Biochemist: The nanobody covers a surface of strands and loops, mixing acidic and hydrophobic side chains, on a DUF5666 domain-containing protein from Thermodesulfobacteriota.

Target: MTETTTIRGIVIPVAWDEKGDVISVAIATYQEEKYLVADSSTGRRLISLLKKSVAVEGVIKDEDTDKIIYAKTIRIDQYGTQDTGRKTNQINGK

Starting nanobody: QVQLQESGGGLVQPGGSLRLSCAASGTISRLVAMGWYRQAPGKERELVASILADGSTKYAESVEGRFTISRDNVKNTLYLQMNSLKPEDTAMYYCRDKLSDSWGQGTQVTVSS

Computed backbone of the complex, before any changes:
Amino acid sequence: MTETTTIRGIVIPVAWDEKGDVISVAIATYQEEKYLVADSSTGRRLISLLKKSVAVEGVIKDEDTDKIIYAKTIRIDQYGTQDTGRKTNQINGK
Amino acid sequence: QVQLQESGGGLVQPGGSLRLSCAASGTISRLVAMGWYRQAPGKERELVASILADGSTKYAESVEGRFTISRDNVKNTLYLQMNSLKPEDTAMYYCRDKLSDSWGQGTQVTVSS
Repeated sequence: MTETTTIRGIVIPVAWDEKGDVISVAIATYQEEKYLVADSSTGRRLISLLKKSVAVEGVIKDEDTDKIIYAKTIRIDQYGTQDTGRKTNQINGK
Repeated sequence: QVQLQESGGGLVQPGGSLRLSCAASGTISRLVAMGWYRQAPGKERELVASILADGSTKYAESVEGRFTISRDNVKNTLYLQMNSLKPEDTAMYYCRDKLSDSWGQGTQVTVSS
């Protein structure tokens, strides 16, 4: 049975193709650790989430000083509380 | 898929030098988290050197100061410069892409008088 862990952080680029498009990413945690995202279909979805705050559930392996996450699920976290009070279209009748 | 091909191994006398190459093909790795490993007969594979995209490196204590890992992203090639070789360095040497868990076929290094 393989235990999973959830890490939280911001998606950052770590590799680019010849055209300058990002092809590999890592999760930079708020504790300043970097988790490289393993090549998988779920892991590749993180490329579209550059600069977003995410929670990634997966198996983490320490590979010769590299921390690598094999992503199983991805959730986009809102980065902190939304700015200001509620913006609302609701009509208070008033 | 990443495919890796090692080359540059051979027979060398103690104190000699060799430069290993690992040519990478495929779309994913771009040599982000790469390593050289070795396996002597009857032993487990062990880390020799690793390198990250930011250029940070790590070496096994047994090779520190003698071996240098580097990469050329234009040629998509990982290198291991091996100086001051000792008989204890005799092994099959493998390169690995950690993100895809891909291995090359290996290249033999033999250090013998």

Structural biologist: Every structure and binding effect we discuss is inferred by computation, not observed. Nanobody numbering is sequential, and each round modifies the reference, the best design so far.

Biochemist: Round one puts glycine in place of Arg96 and phenylalanine in place of Leu99, both in CDR3.

Structural biologist: Arg96 salt-bridges target Glu63; Leu99 rests against target Leu36 and Ile68, with a backbone hydrogen bond to Asp39. Predicted affinity falls sharply, and no reliable pose emerges. Lost charge pairing or crowding could be responsible.

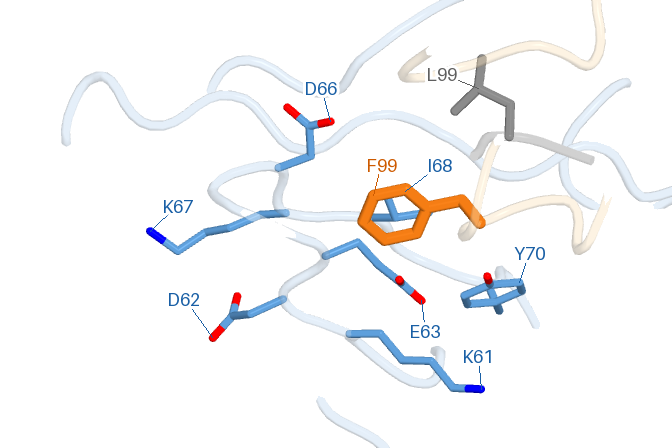
Phenylalanine in place of Leu99, overlaid on the earlier pose near target Asp66 and Ile68 (old side chain gray, new orange, target blue). Throughout, dashed lines are the polar contacts of just the one model drawn; a bond that most other predictions lack is treated as absent in the text.

Biochemist: What about isoleucine in place of Val32, in CDR1?

Structural biologist: Valine grazes target Val14, Ala15 and Ser24. Predicted binding is essentially unchanged, so valine stays. Isoleucine leans on Ala15, apparently adding little.

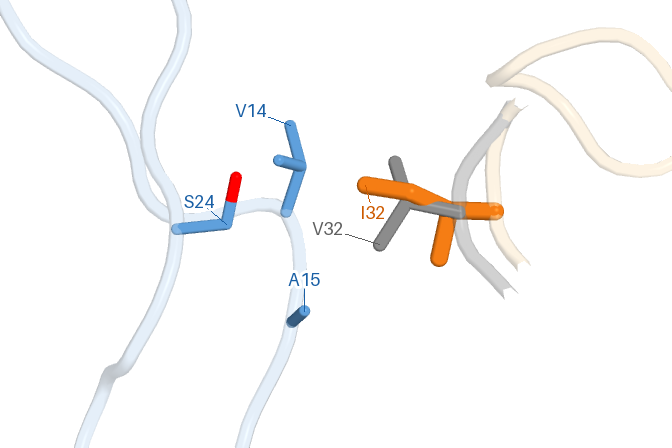
Isoleucine in place of Val32, beside target Val14, Ala15 and Ser24.

Biochemist: Asparagine in place of CDR2's Asp54, with arginine in place of Ser100 and phenylalanine in place of Asp101 in CDR3?

Structural biologist: Neither aspartate has a steady partner, and serine only brushes target Asp39. The trio is predicted to improve binding and becomes the reference. Arg100 salt-bridges Asp39, while Phe101 lies against target Ala38, Lys61, Ile68 and Tyr70; Asn54 remains unengaged. Charge pairing and ring burial may both help.

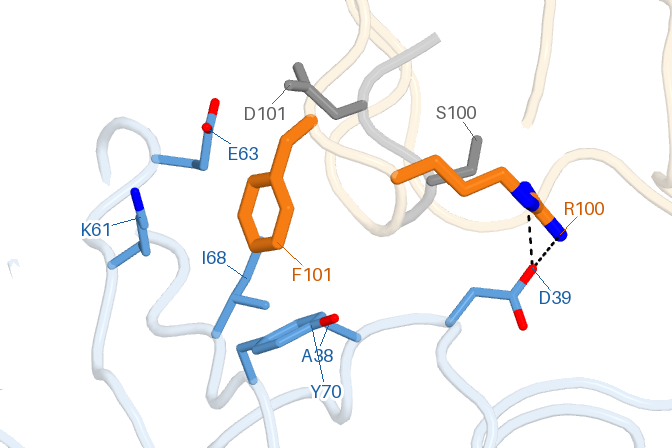
Arginine and phenylalanine in place of Ser100 and Asp101, near target Asp39, Ile68 and Tyr70.

Biochemist: Leucine in place of Asn54, and asparagine in place of Leu99?

Structural biologist: Of these, only Leu99 engages the target, at Leu36, Ile68 and Asp39. Predicted affinity is lower. Leu54 reaches target Val14 and Lys34; Asn99 adds a hydrogen bond to Asp39's backbone but loses Ile68. That hydrophobic loss may outweigh the gains.

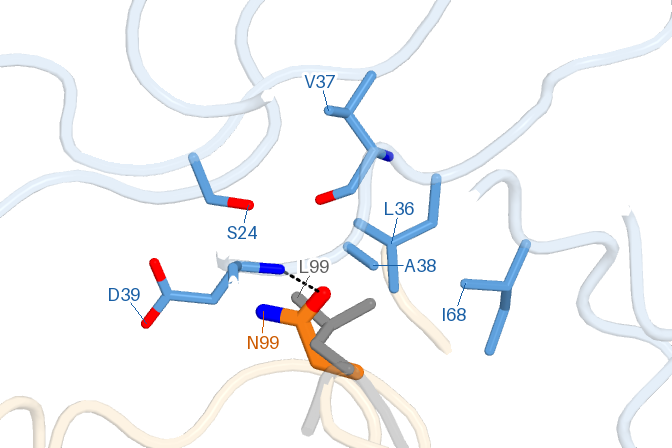
Asparagine in place of Leu99, among target Leu36, Asp39 and Ile68.

Biochemist: And asparagine in place of Val32?

Structural biologist: Valine now sits against target Ala15 and Ser24. Predicted binding is greatly reduced, without a dependable pose. Since isoleucine is tolerated, this spot probably needs a nonpolar group.

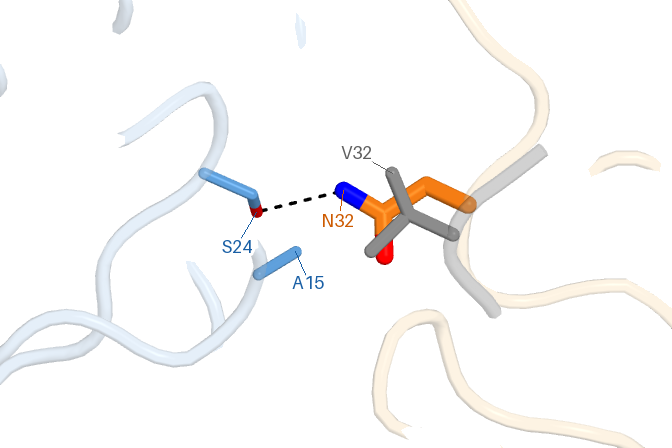
Asparagine in place of Val32, by target Ala15 and Ser24.

Biochemist: Arginine in place of Ala53, in CDR2?

Structural biologist: Alanine touches target Ala15. Predicted affinity rises, making this the reference. Arginine spans target Ala15 and Ile23, hydrogen-bonds to Trp16's backbone and salt-bridges Glu18, which the nanobody's Arg30 relinquishes. Its long stem and charged tip seem to suit a hydrophobic patch with an acidic rim.

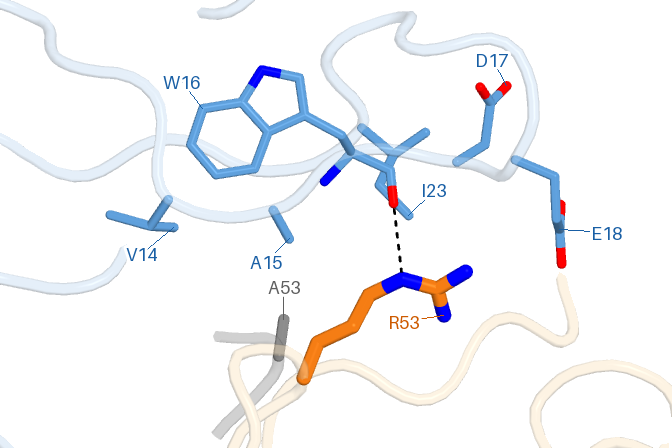
Arginine in place of Ala53, with target Ala15, Trp16, Glu18 and Ile23.

Biochemist: Proline in place of Arg96, and arginine in place of Phe101?

Structural biologist: Arg96 pairs with target Glu63, and Phe101 covers the patch around target Ile68 and Tyr70. Predicted affinity is far lower, with no trustworthy pose. Proline cannot form the salt bridge, and arginine may suit that patch poorly.

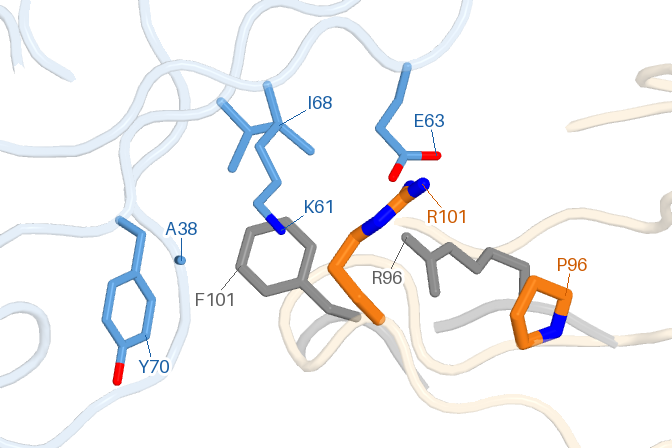
Proline and arginine in place of Arg96 and Phe101, overlaid on the earlier pose near target Glu63 and Tyr70.

Biochemist: Leucine in place of CDR1's Ile28, serine in place of Arg53, and leucine in place of Phe101?

Structural biologist: Ile28 skims target Asp39 and Arg44, Arg53 holds the Ala15 region, and Phe101 occupies its patch. Together these are predicted to impair binding severely. The pose shifts: Leu28 grazes target Ile23, Ser53 moves to Leu36 and Asp66, and Leu101 keeps only Tyr70. Weakening two anchors plausibly lets the nanobody slide.

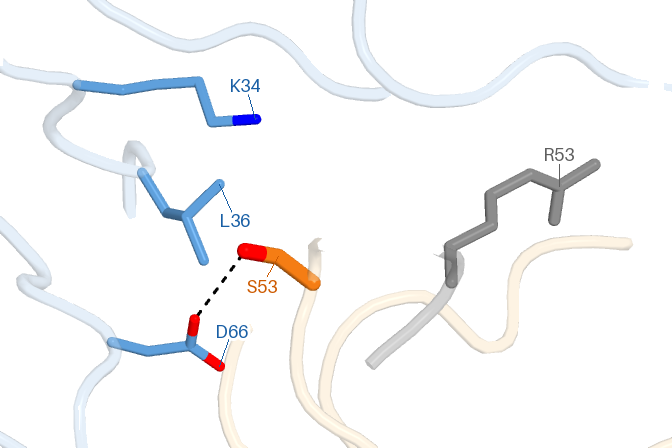
Serine in place of Arg53 near target Leu36 and Asp66, with the old binder overlaid on the new pose.

Biochemist: Asparagine in place of Arg30, in CDR1?

Structural biologist: Arginine salt-bridges target Asp17 and touches Ile23. Predicted binding is about the same, and the reference stands. Asparagine retains only Ile23, suggesting that the salt bridge contributes little.

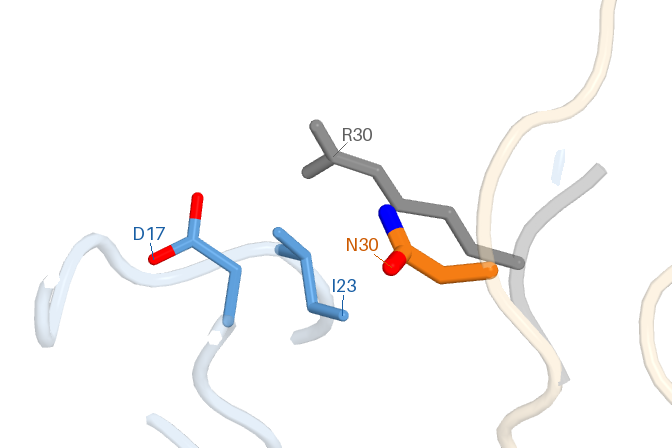
Asparagine in place of Arg30, near target Asp17 and Ile23.

Biochemist: Valine in place of Ile28, phenylalanine in place of CDR2's Leu52, and tyrosine in place of CDR3's Lys98?

Structural biologist: Ile28 and Leu52 make glancing contacts, whereas Lys98 lies along target Glu63 and salt-bridges Asp64 and Asp66. Predicted affinity falls steeply, leaving no credible pose. Removing a positive charge from that acidic cluster is a likely, though unisolated, cause.

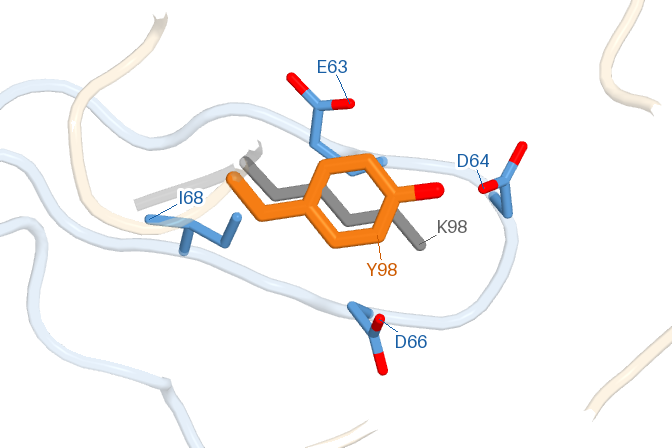
Tyrosine in place of Lys98, overlaid on the earlier pose by target Glu63, Asp64 and Asp66.

Biochemist: Tyrosine in place of Arg100, and serine in place of Phe101?

Structural biologist: Those residues engage target Asp39 and the Ile68 patch, respectively. Predicted binding is much reduced, and the pose is uncertain, perhaps because both charge and hydrophobic cover disappear.

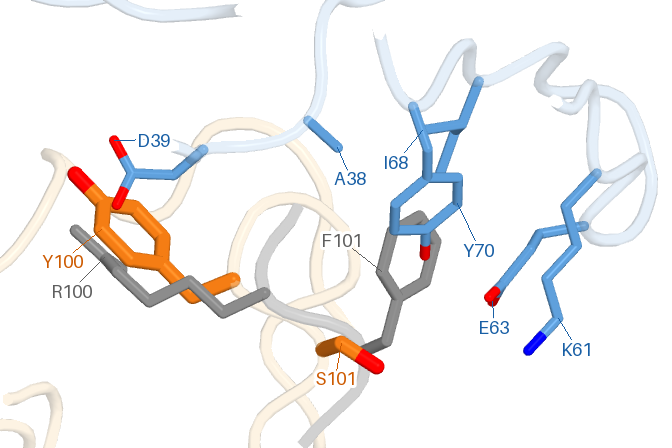
Tyrosine and serine in place of Arg100 and Phe101, near target Asp39 and Ile68.

Biochemist: Suppose tyrosine goes in place of both Arg100 and Phe101.

Structural biologist: The same contacts are at stake. Predicted affinity is again far lower, with no settled pose. Keeping a ring at 101 is insufficient here; its added hydroxyl or the change at 100 could be to blame.

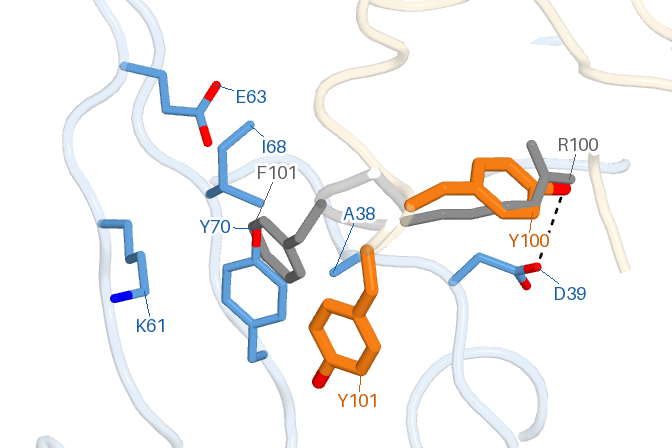
Tyrosines in place of Arg100 and Phe101, near target Asp39 and Tyr70.

Biochemist: Just isoleucine in place of Phe101?

Structural biologist: The ring contacts target Ala38, Lys61, Ile68 and Tyr70. This substitution alone is predicted to impair binding greatly, and no convincing pose remains. Shape seems to matter beyond hydrophobicity, though the starting design finds a pose with aspartate here, so lost packing is only a partial explanation.

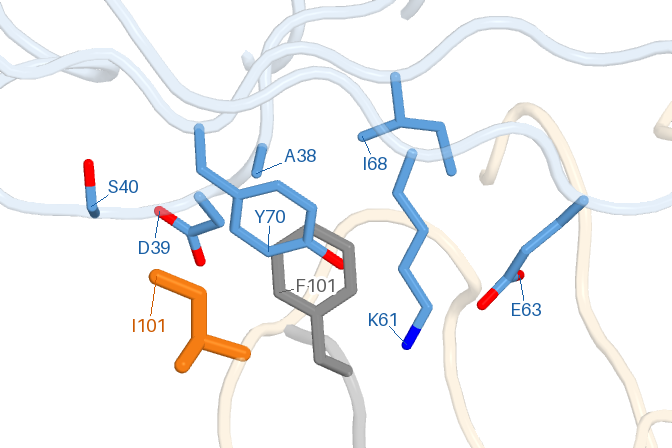
Isoleucine in place of Phe101, among target Ala38, Lys61, Ile68 and Tyr70.

Biochemist: Asparagine in place of Arg30, with leucine in place of Ala33 in CDR1?

Structural biologist: Arg30 meets target Asp17 and Ile23; Ala33 has no steady partner. Predicted binding is improved, and both substitutions enter the reference. Asn30 keeps Ile23, Leu33 reaches target Asp66, and the nanobody's Lys98 hydrogen-bonds to Glu63's backbone. Because Asn30 alone is neutral, leucine probably supplies the gain by filling space.

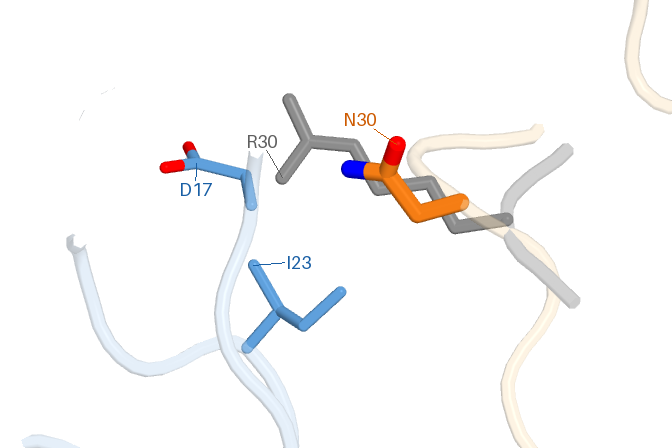
Asparagine in place of Arg30, beside target Asp17 and Ile23.

Biochemist: Lysine in place of Arg53, and alanine in place of Arg96?

Structural biologist: Arg53 contacts target Ala15, Ile23 and Trp16's backbone; Arg96 pairs with target Glu63. Predicted affinity falls a long way. Lysine preserves the packing but not the hydrogen bond, and alanine has no lasting contact. Either loss could matter.

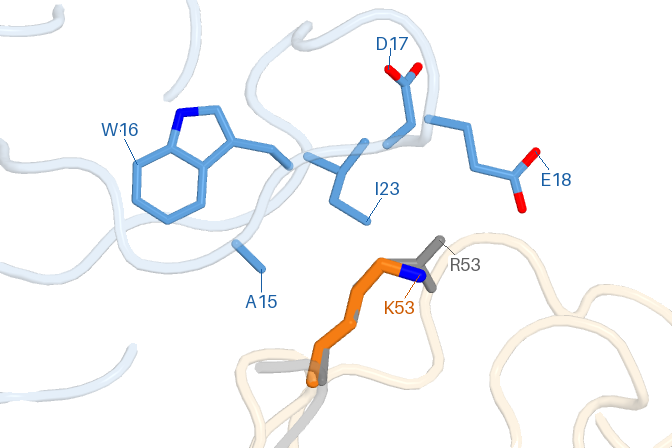
Lysine in place of Arg53, near target Ala15, Trp16 and Ile23.

Biochemist: Alanine in place of Leu99, and isoleucine in place of Phe101?

Structural biologist: Both originals touch target Ile68 and its surroundings. Predicted binding is heavily reduced, with no reliable pose. Ile101 alone does that in the previous reference, so alanine's share is unknown.

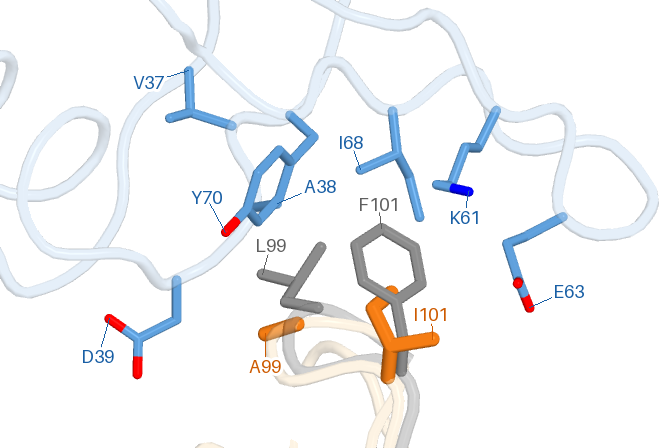
Alanine and isoleucine in place of Leu99 and Phe101, overlaid on the earlier pose near target Ala38 and Ile68.

Biochemist: Tyrosine in place of Arg53?

Structural biologist: Arginine lies across target Ala15 and Ile23, bonded to Trp16's backbone. Predicted affinity is much lower. Tyrosine rests on Trp16 but loses those interactions; a rigid ring probably fits poorly where alanine or a flexible arginine can sit.

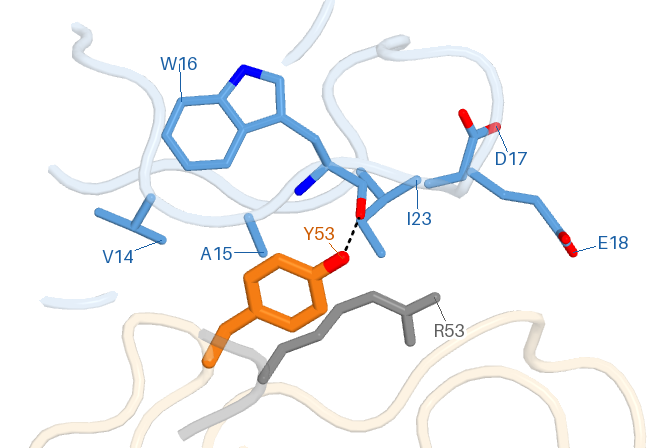
Tyrosine in place of Arg53, near target Ala15, Trp16 and Ile23.

Biochemist: Which design is best overall?

Structural biologist: The one carrying Asn30, Leu33, Arg53, Asn54, Arg100 and Phe101. Its predicted affinity is far higher than at the start, with a confidently modelled interface.

Final nanobody: QVQLQESGGGLVQPGGSLRLSCAASGTISNLVLMGWYRQAPGKERELVASILRNGSTKYAESVEGRFTISRDNVKNTLYLQMNSLKPEDTAMYYCRDKLRFSWGQGTQVTVSS

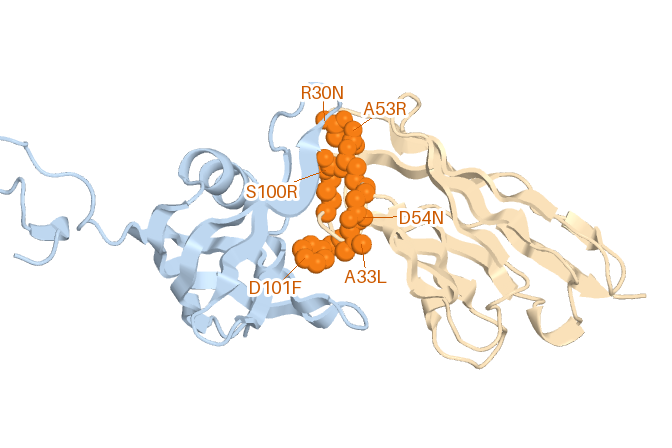
The final complex, target pale blue and nanobody pale orange, with side chains that differ from the start as orange spheres.

Biochemist: So what does this target want?

Structural biologist: The predictions favor a CDR3 combining positive charge with hydrophobic packing. Nanobody Arg96, Lys98 and Arg100 meet target Glu63, Asp64, Asp66 and Asp39, although none is tested alone. Nanobody Leu99 and Phe101 cover the surface around target Ile68. Elsewhere, they favor valine or isoleucine at nanobody position 32, leucine at 33, and arginine at 53, reaching target Trp16's backbone. Position 30 accepts arginine or asparagine, while the unvaried Tyr37, Leu47 and Lys58 support the target's acidic loop.

The clearest things to avoid in the nanobody are asparagine at 32, tyrosine at 53 and isoleucine at 101. Combinations that strip CDR3 of positive charge or make position 99 polar are also predicted to impair binding.